A minibinder against a bacterial antibiotic biosynthesis monooxygenase

The surface covered by the binder was a largely helical patch of a bacterial antibiotic biosynthesis monooxygenase, where charged and polar side chains mixed with a few hydrophobic ones. The 82-residue binder met it with four strands and a loop.

Target sequence: MKYIFEITIKDGCSEEDYIQAWKNGSTIIQKQEGAQGTKLYKKNGEEGKFIAIASWESKESRDKAMENLKSIDAGVQKILSKHREYGDIEALGNFEEVAKVEPK

Starting binder: GKVEVVIERVERNGVIYYHVYAAVQDEEGKKYQLYMVAEERGPGEFEVIRADFEFMPDVSPEERERVVNMVFEKFKEVVKNQ

Structure prediction before any mutation:
């Protein structure tokens, strides 16, 4: 299962700051059970546009992880949300693999 | 309910903004994570210009208003004591 969101870097904000904040928050998220890695992609030909693709064992495992990440610790919350300072986030949602073609 | 905040003050083009990272647990035990931005409009005067809930796409308008108000009141309390 893939969770996907788009990012537009805010005017006057640094792509490098966004990437670092995204990495810091993602490191915490990837410790959750069912996390199977995440990647951040810069869109070719469009300034300040990214897409993040996180892999999860299932939608249910991601739902549990998100619930566990709702902490009463604001320090952890800051790390998880810092990337929002530098970019506007639009979630595309959860996607299931329905077909696959392997390379030869 | 419990509200814990971390606040970062940012000045941009002569305007002061506060970036507020909030962890909230309401009286029923429901947890919220909120990223809020407040603009300083004058001494002790603030306006909430952004409020984003983390991991919660389905926050009702009533929940949003209640939780944002909880965080805003805590924010004002913390800033007043600095």
């Amino acid at each position: 299962m893939k969770y996907i969101f788009e990012i537009t870097i805010k005017d006057g904000c640094s792509e490098e700051d966004y990437i670092q904040a995204w990495k810091n928050g993602s490191t915490i998220i990837q410790k959750q059970e069912g996390a199977q890695g995440t990647k951040l992609y810069k869109k070719n030909g469009e300034e300040g546009k990214f897409i993040a693709i996180a892999s999860w064992e299932s939608k249910e495992s991601r739902d549990k992880a998100m619930e566990n990440l709702k902490s009463i610790d604001a320090g952890v919350q800051k790390i998880l949300s810092k990337h929002r300072e530098y970019g506007d986030i639009e979630a595309l949602g959860n996607f299931e693999e329905v077909a696959k073609v392997e390379p030869k | 309910g419990k509200v814990e905040v971390v606040i970062e003050r940012v000045e941009r083009n002569g305007v002061i903004y506060y970036h507020v990272y909030a962890a909230v647990q309401d009286e029923e035990g429901k947890k919220y994570q909120l990223y809020m931005v407040a603009e300083e409009r004058g001494p002790g005067e603030f306006e909430v210009i952004r409020a984003d809930f983390e991991f919660m796409p389905d926050v009702s308008p009533e929940e949003r208003e209640r939780v944002v108000n909880m965080v805003f009141e805590k924010f004002k309390e913390v800033v007043k004591n600095q």

All structures and binding effects described here were computed, not measured. Each mutant was built from and compared with the current lead, initially the starting binder. Replacements were always in the binder.

1. Tyr21 to Trp, with Pro57 to Glu, ranked better, and the mutant became the current lead. On strand 2, the tyrosine had rested against target Lys78, Ser81 and Lys82 and hydrogen-bonded to Glu85. Tryptophan gave up that bond and lay against target Gln77, Lys78 and Lys82, whose long carbon chains plausibly suited its broad ring. In the loop, Glu57 grazed target Asn94, whereas proline had made no lasting contact. Neither replacement could be credited alone.

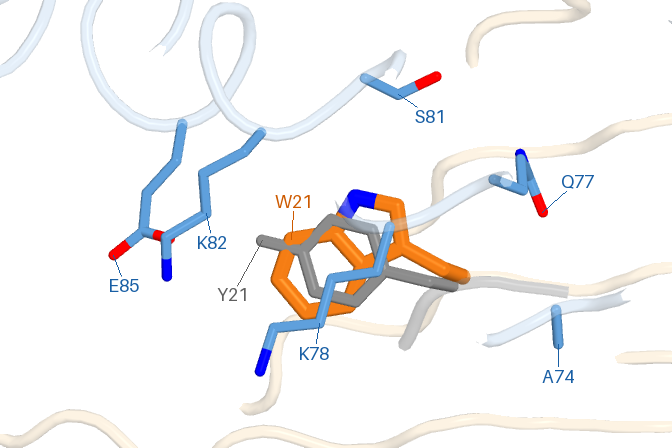
Tyr21 to Trp near target Gln77, Lys78, Ser81, Lys82 and Glu85, with the old side chain gray, the new one orange and target residues blue. The close-ups each come from a single predicted structure, whose polar contacts are dashed; the description keeps to bonds found in a majority of the models.

2. Ala23 to Ser outperformed the current lead in silico and succeeded it. Serine kept this strand 2 position against target Asp73 and Ala74 and added a hydrogen bond to the backbone of Ile72. The gain probably came from supplying a hydroxyl with little extra bulk.

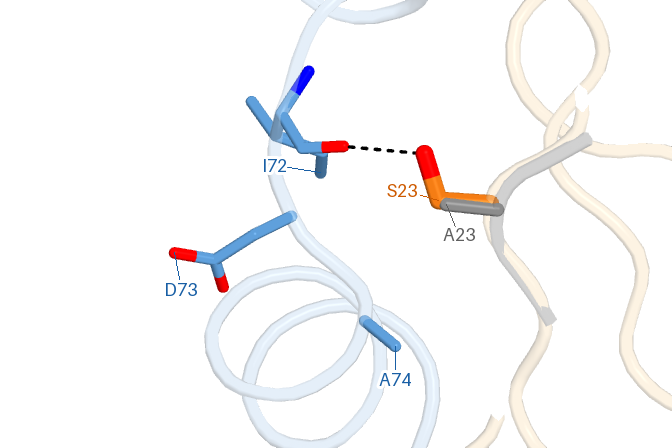
Ala23 to Ser beside target Ile72, Asp73 and Ala74.

3. Glu8 to Lys, Arg12 to Glu and Leu34 to Val together ranked worse. On strand 1, position 8 traded a salt bridge with target Lys82 for one with Glu85, and now faced Lys82 with a like charge. Binder Trp21 also lost touch with that lysine. Position 12 lost only fleeting contacts, and position 34 kept its backbone bond to target Gln77, making the charge reversal at 8 the likeliest cause.

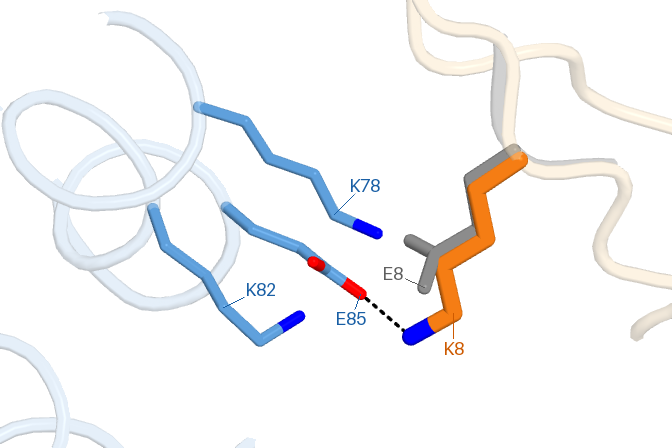
Glu8 to Lys near target Lys78, Lys82 and Glu85.

4. Asn13 to Arg was predicted to be very harmful, leaving no reliable model of the complex. This loop asparagine had made no lasting contact with the target, so the contacts did not explain the result.

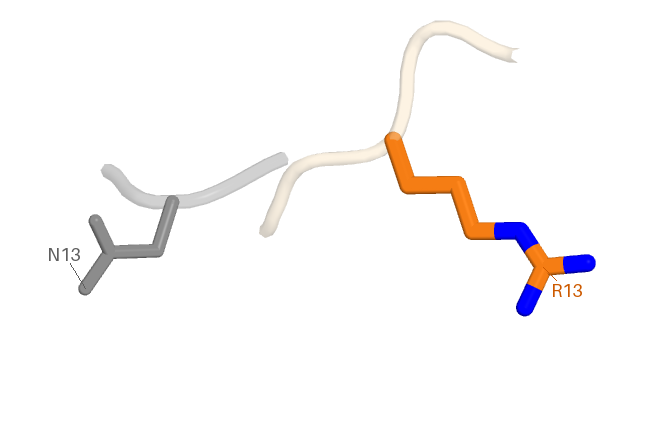
Asn13 to Arg, overlaid on the earlier pose, with no target residue close enough to draw.

5. Ser23 to Asp, Asp52 to Asn and Phe53 to Tyr ranked far worse, and the binder could not be placed with confidence. Aspartate at 23 would have brought negative charge beside target Asp73, while asparagine at 52, on strand 4, could not keep the salt bridge to target Arg84. Either might have mattered, as might the change at Phe53, although it had no stable target contact.

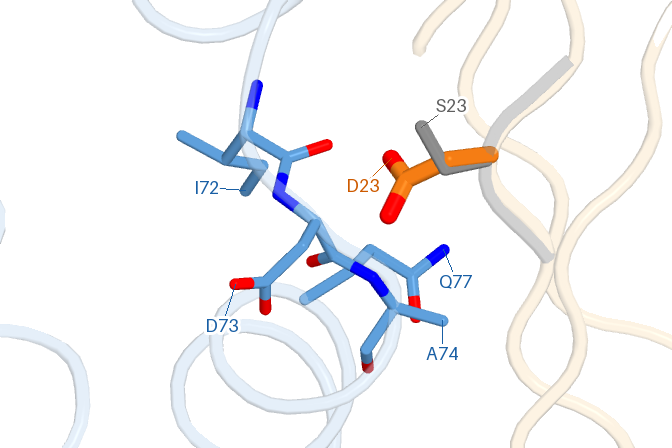
Ser23 to Asp, overlaid on the earlier pose, by target Ile72, Asp73, Ala74 and Gln77.

6. Val5 to Ala was predicted to be harmless, ranking about level with the current lead, which stayed. Both side chains only brushed target Ala74 from strand 1, so this position apparently contributed little.

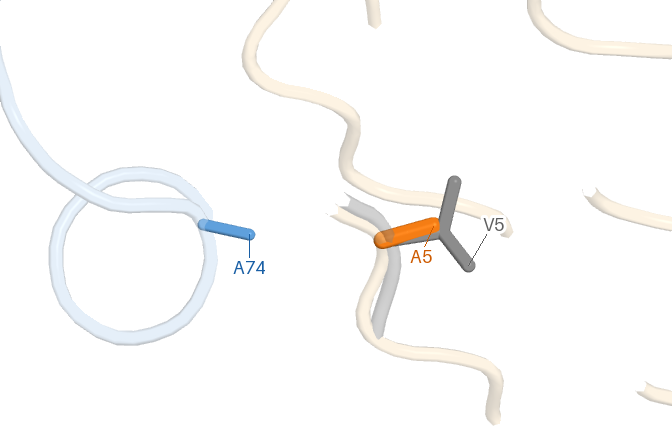
Val5 to Ala next to target Ala74.

7. Combining Val5 to Ala, Lys31 to Leu and Gln33 to Glu gave a mutant that underperformed in silico. On strand 3, Leu31 stayed against target Lys70 and Ser71 but lost the hydrogen bond to Ser71. Glu33 lost glutamine's bonds to the backbone of target Lys70 and Ile72, and a carboxylate sits poorly near backbone oxygens. Since Ala5 alone had been neutral, suspicion fell on the other two.

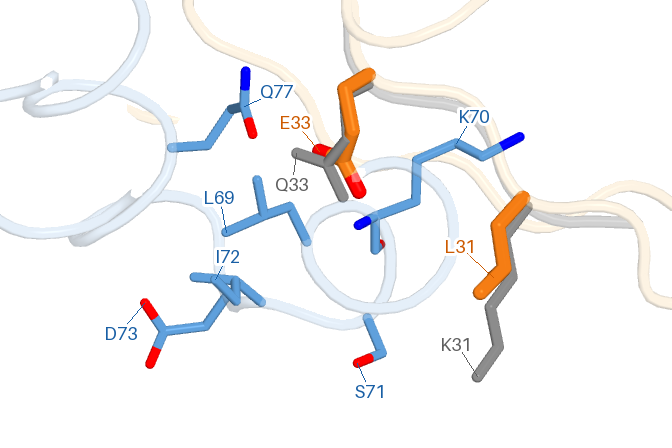
Gln33 to Glu and Lys31 to Leu near target Lys70, Ser71, Ile72 and Gln77.

8. Ala22 to Gly with Glu54 to Gln ranked far worse and yielded no dependable pose. Ala22 had scarcely reached target Gln77, but glycine may have loosened strand 2. Loop residue Glu54 had hydrogen-bonded to target Ser81 and formed a salt bridge with Arg84, which glutamine could not reproduce. This mutant alone could not separate the effects.

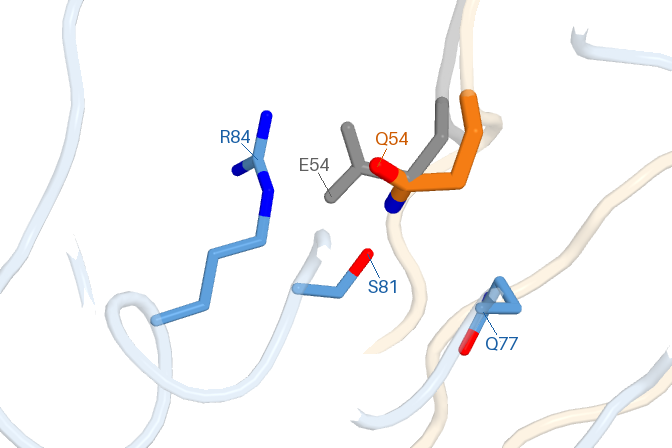
Glu54 to Gln, overlaid on the earlier pose, near target Gln77, Ser81 and Arg84.

9. Trp21 to Glu plus Tyr35 to Gln underperformed badly in silico, with no convincing complex. The tryptophan had covered target Gln77, Lys78 and Lys82, and the strand 3 tyrosine had leaned on target Arg84. Flexible polar side chains probably could not substitute for these rings, even with a negative charge offered to the lysines.

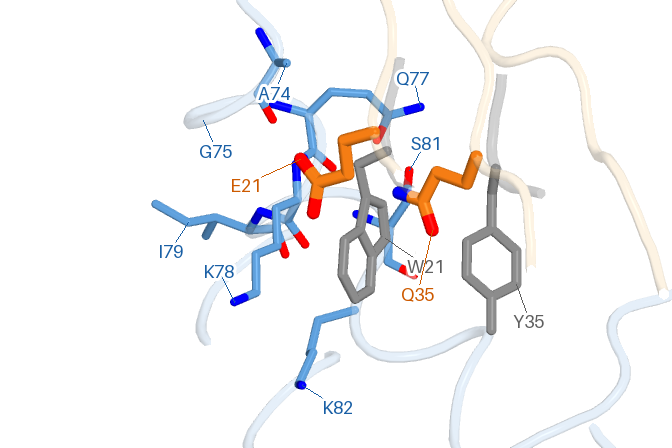
Trp21 to Glu and Tyr35 to Gln, overlaid on the earlier pose, with target Gln77, Lys78, Ser81 and Lys82.

10. Glu8 to Asp ranked far worse, and the pose became uncertain. Aspartate kept the charge but was one carbon shorter, suggesting that the salt bridge to target Lys82 depended on reach as well.

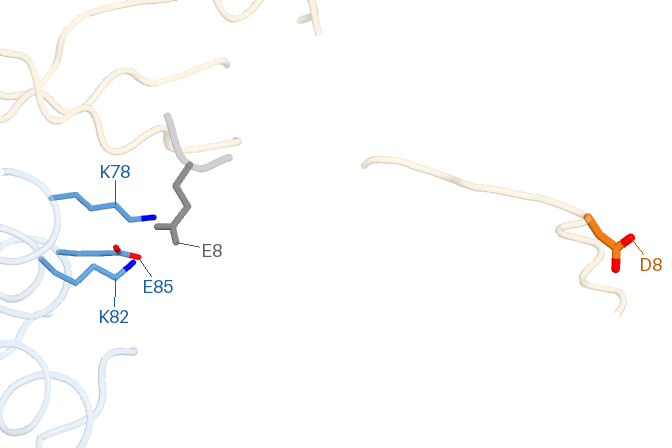
Glu8 to Asp, overlaid on the earlier pose, near target Lys78, Lys82 and Glu85.

11. Ala22 to Gln and Phe55 to Asn were jointly predicted to be very harmful, and no trustworthy pose emerged. The loop phenylalanine had nestled among target Met66, Leu69, Ile72 and Leu80, a hydrophobic cluster ill suited to a small amide. Enlarging position 22, which had only skimmed target Gln77, may also have contributed.

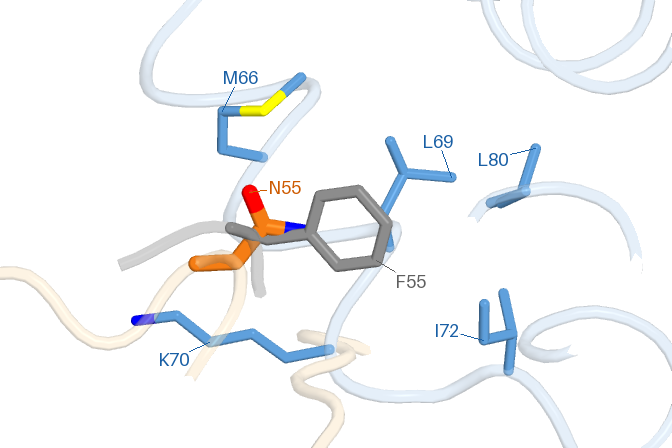
Phe55 to Asn, overlaid on the earlier pose, among target Met66, Leu69, Ile72 and Leu80.

12. With Gln33 to Ala, Arg50 to Gln and Glu54 to Gln, the mutant ranked better and became the current lead. Ala33 touched only target Gln77, so glutamine's bonds to the target backbone were dispensable here. On strand 4, Arg50 had formed a salt bridge with target Asp88 and bonded to the Arg84 backbone, but sat near the positive charges of Lys10 and Arg84. Gln50 instead hydrogen-bonded to Lys10, perhaps easing repulsion. Gln54 hydrogen-bonded to target Ser81 and Arg84, and binder Trp21 gained a bond to the Ser81 backbone. No single replacement could claim the gain, but tolerance of Gln54 pointed to Gly22 as the likelier problem in mutant 8.

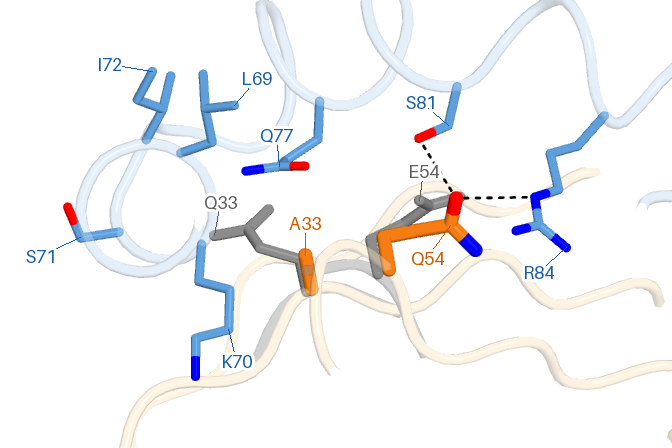
Gln33 to Ala and Glu54 to Gln with target Lys70, Ile72, Gln77, Ser81 and Arg84.

13. His19 to Asp with Glu57 to Val ranked far worse. Position 19, on strand 2, still lay against target Glu85 but now shared its negative charge. Val57 lost the salt bridge that glutamate made with target Arg62 in the current lead. Both changes plausibly hurt.

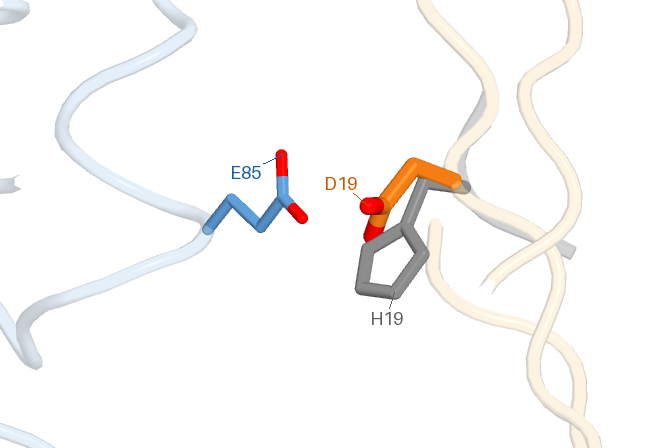
His19 to Asp beside target Glu85.

14. Glu57 to Gln alone underperformed heavily in silico. The neutral amide left target Arg62 for Lys70, binder Met56 moved from target Lys70 to Tyr3, Ala91 and Gly93, and binder Phe55 lost target Leu80. The salt bridge therefore seemed to anchor the loop, consistent with mutant 13.

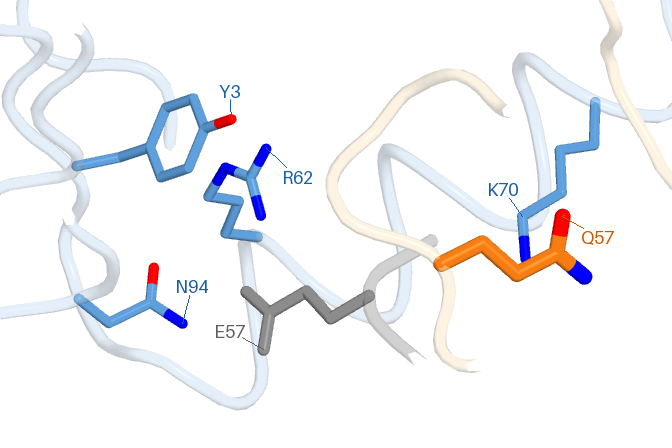
Glu57 to Gln with target Tyr3, Arg62, Lys70 and Asn94.

15. Glu4 to Leu and Glu8 to Ala, both on strand 1, ranked far worse and left the placement unresolved. Leucine removed a negative charge near target Asp73 but could not form a side-chain hydrogen bond to the Ala74 backbone. Alanine could not pair with target Lys82, a plausible cause given the other replacements at position 8.

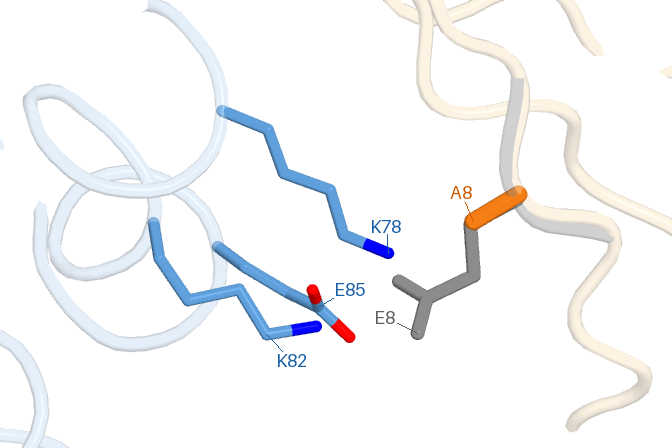
Glu8 to Ala, overlaid on the earlier pose, near target Lys78, Lys82 and Glu85.

16. Phe55 to Tyr was predicted to be harmful. The ring still met target Met66, Leu69, Lys70 and Leu80, although binder Gln54 no longer rested against target Ser81. The added hydroxyl may have been costly to bury in this hydrophobic site.

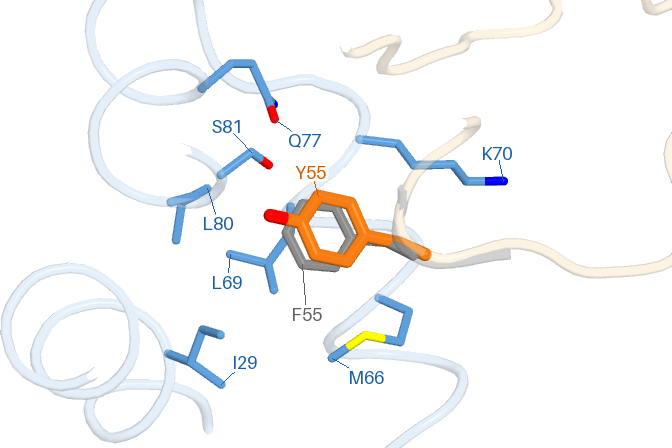
Phe55 to Tyr among target Ile29, Met66, Leu69, Lys70 and Leu80.

The best design was mutant 12, which ranked far better than the start and had a confidently predicted interface. It carried Trp21, Ser23, Ala33, Gln50, Gln54 and Glu57.

Final binder: GKVEVVIERVERNGVIYYHVWASVQDEEGKKYALYMVAEERGPGEFEVIQADFQFMEDVSPEERERVVNMVFEKFKEVVKNQ

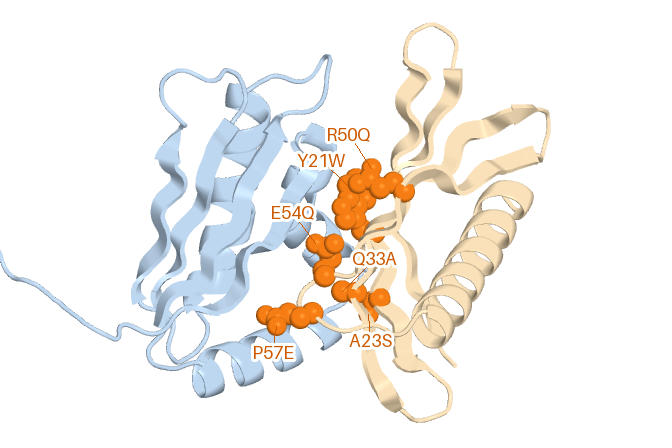
The final complex, with the target pale blue, the binder pale orange and side chains differing from the start as orange spheres.

For this target, the predictions favored phenylalanine at binder position 55 against target Met66, Leu69 and Leu80, and glutamates at 8 and 57 reaching target Lys82 and Arg62. They also favored serine at 23 for the backbone of target Ile72. With less certainty, because these changed only in groups, they supported tryptophan at 21 over target Gln77, Lys78 and Lys82, a small residue at 33, glutamine at 50 near target Lys10, and Tyr35, Asp52 and Gln54 around target Arg84.

The predictions argued against polar groups at binder position 55, shortening or reversing the charge of Glu8, neutralizing Glu57, and putting arginine at 13. More tentatively, they disfavored replacing binder Ala22 and adding acids at 19 or 23, beside target Glu85 and Asp73.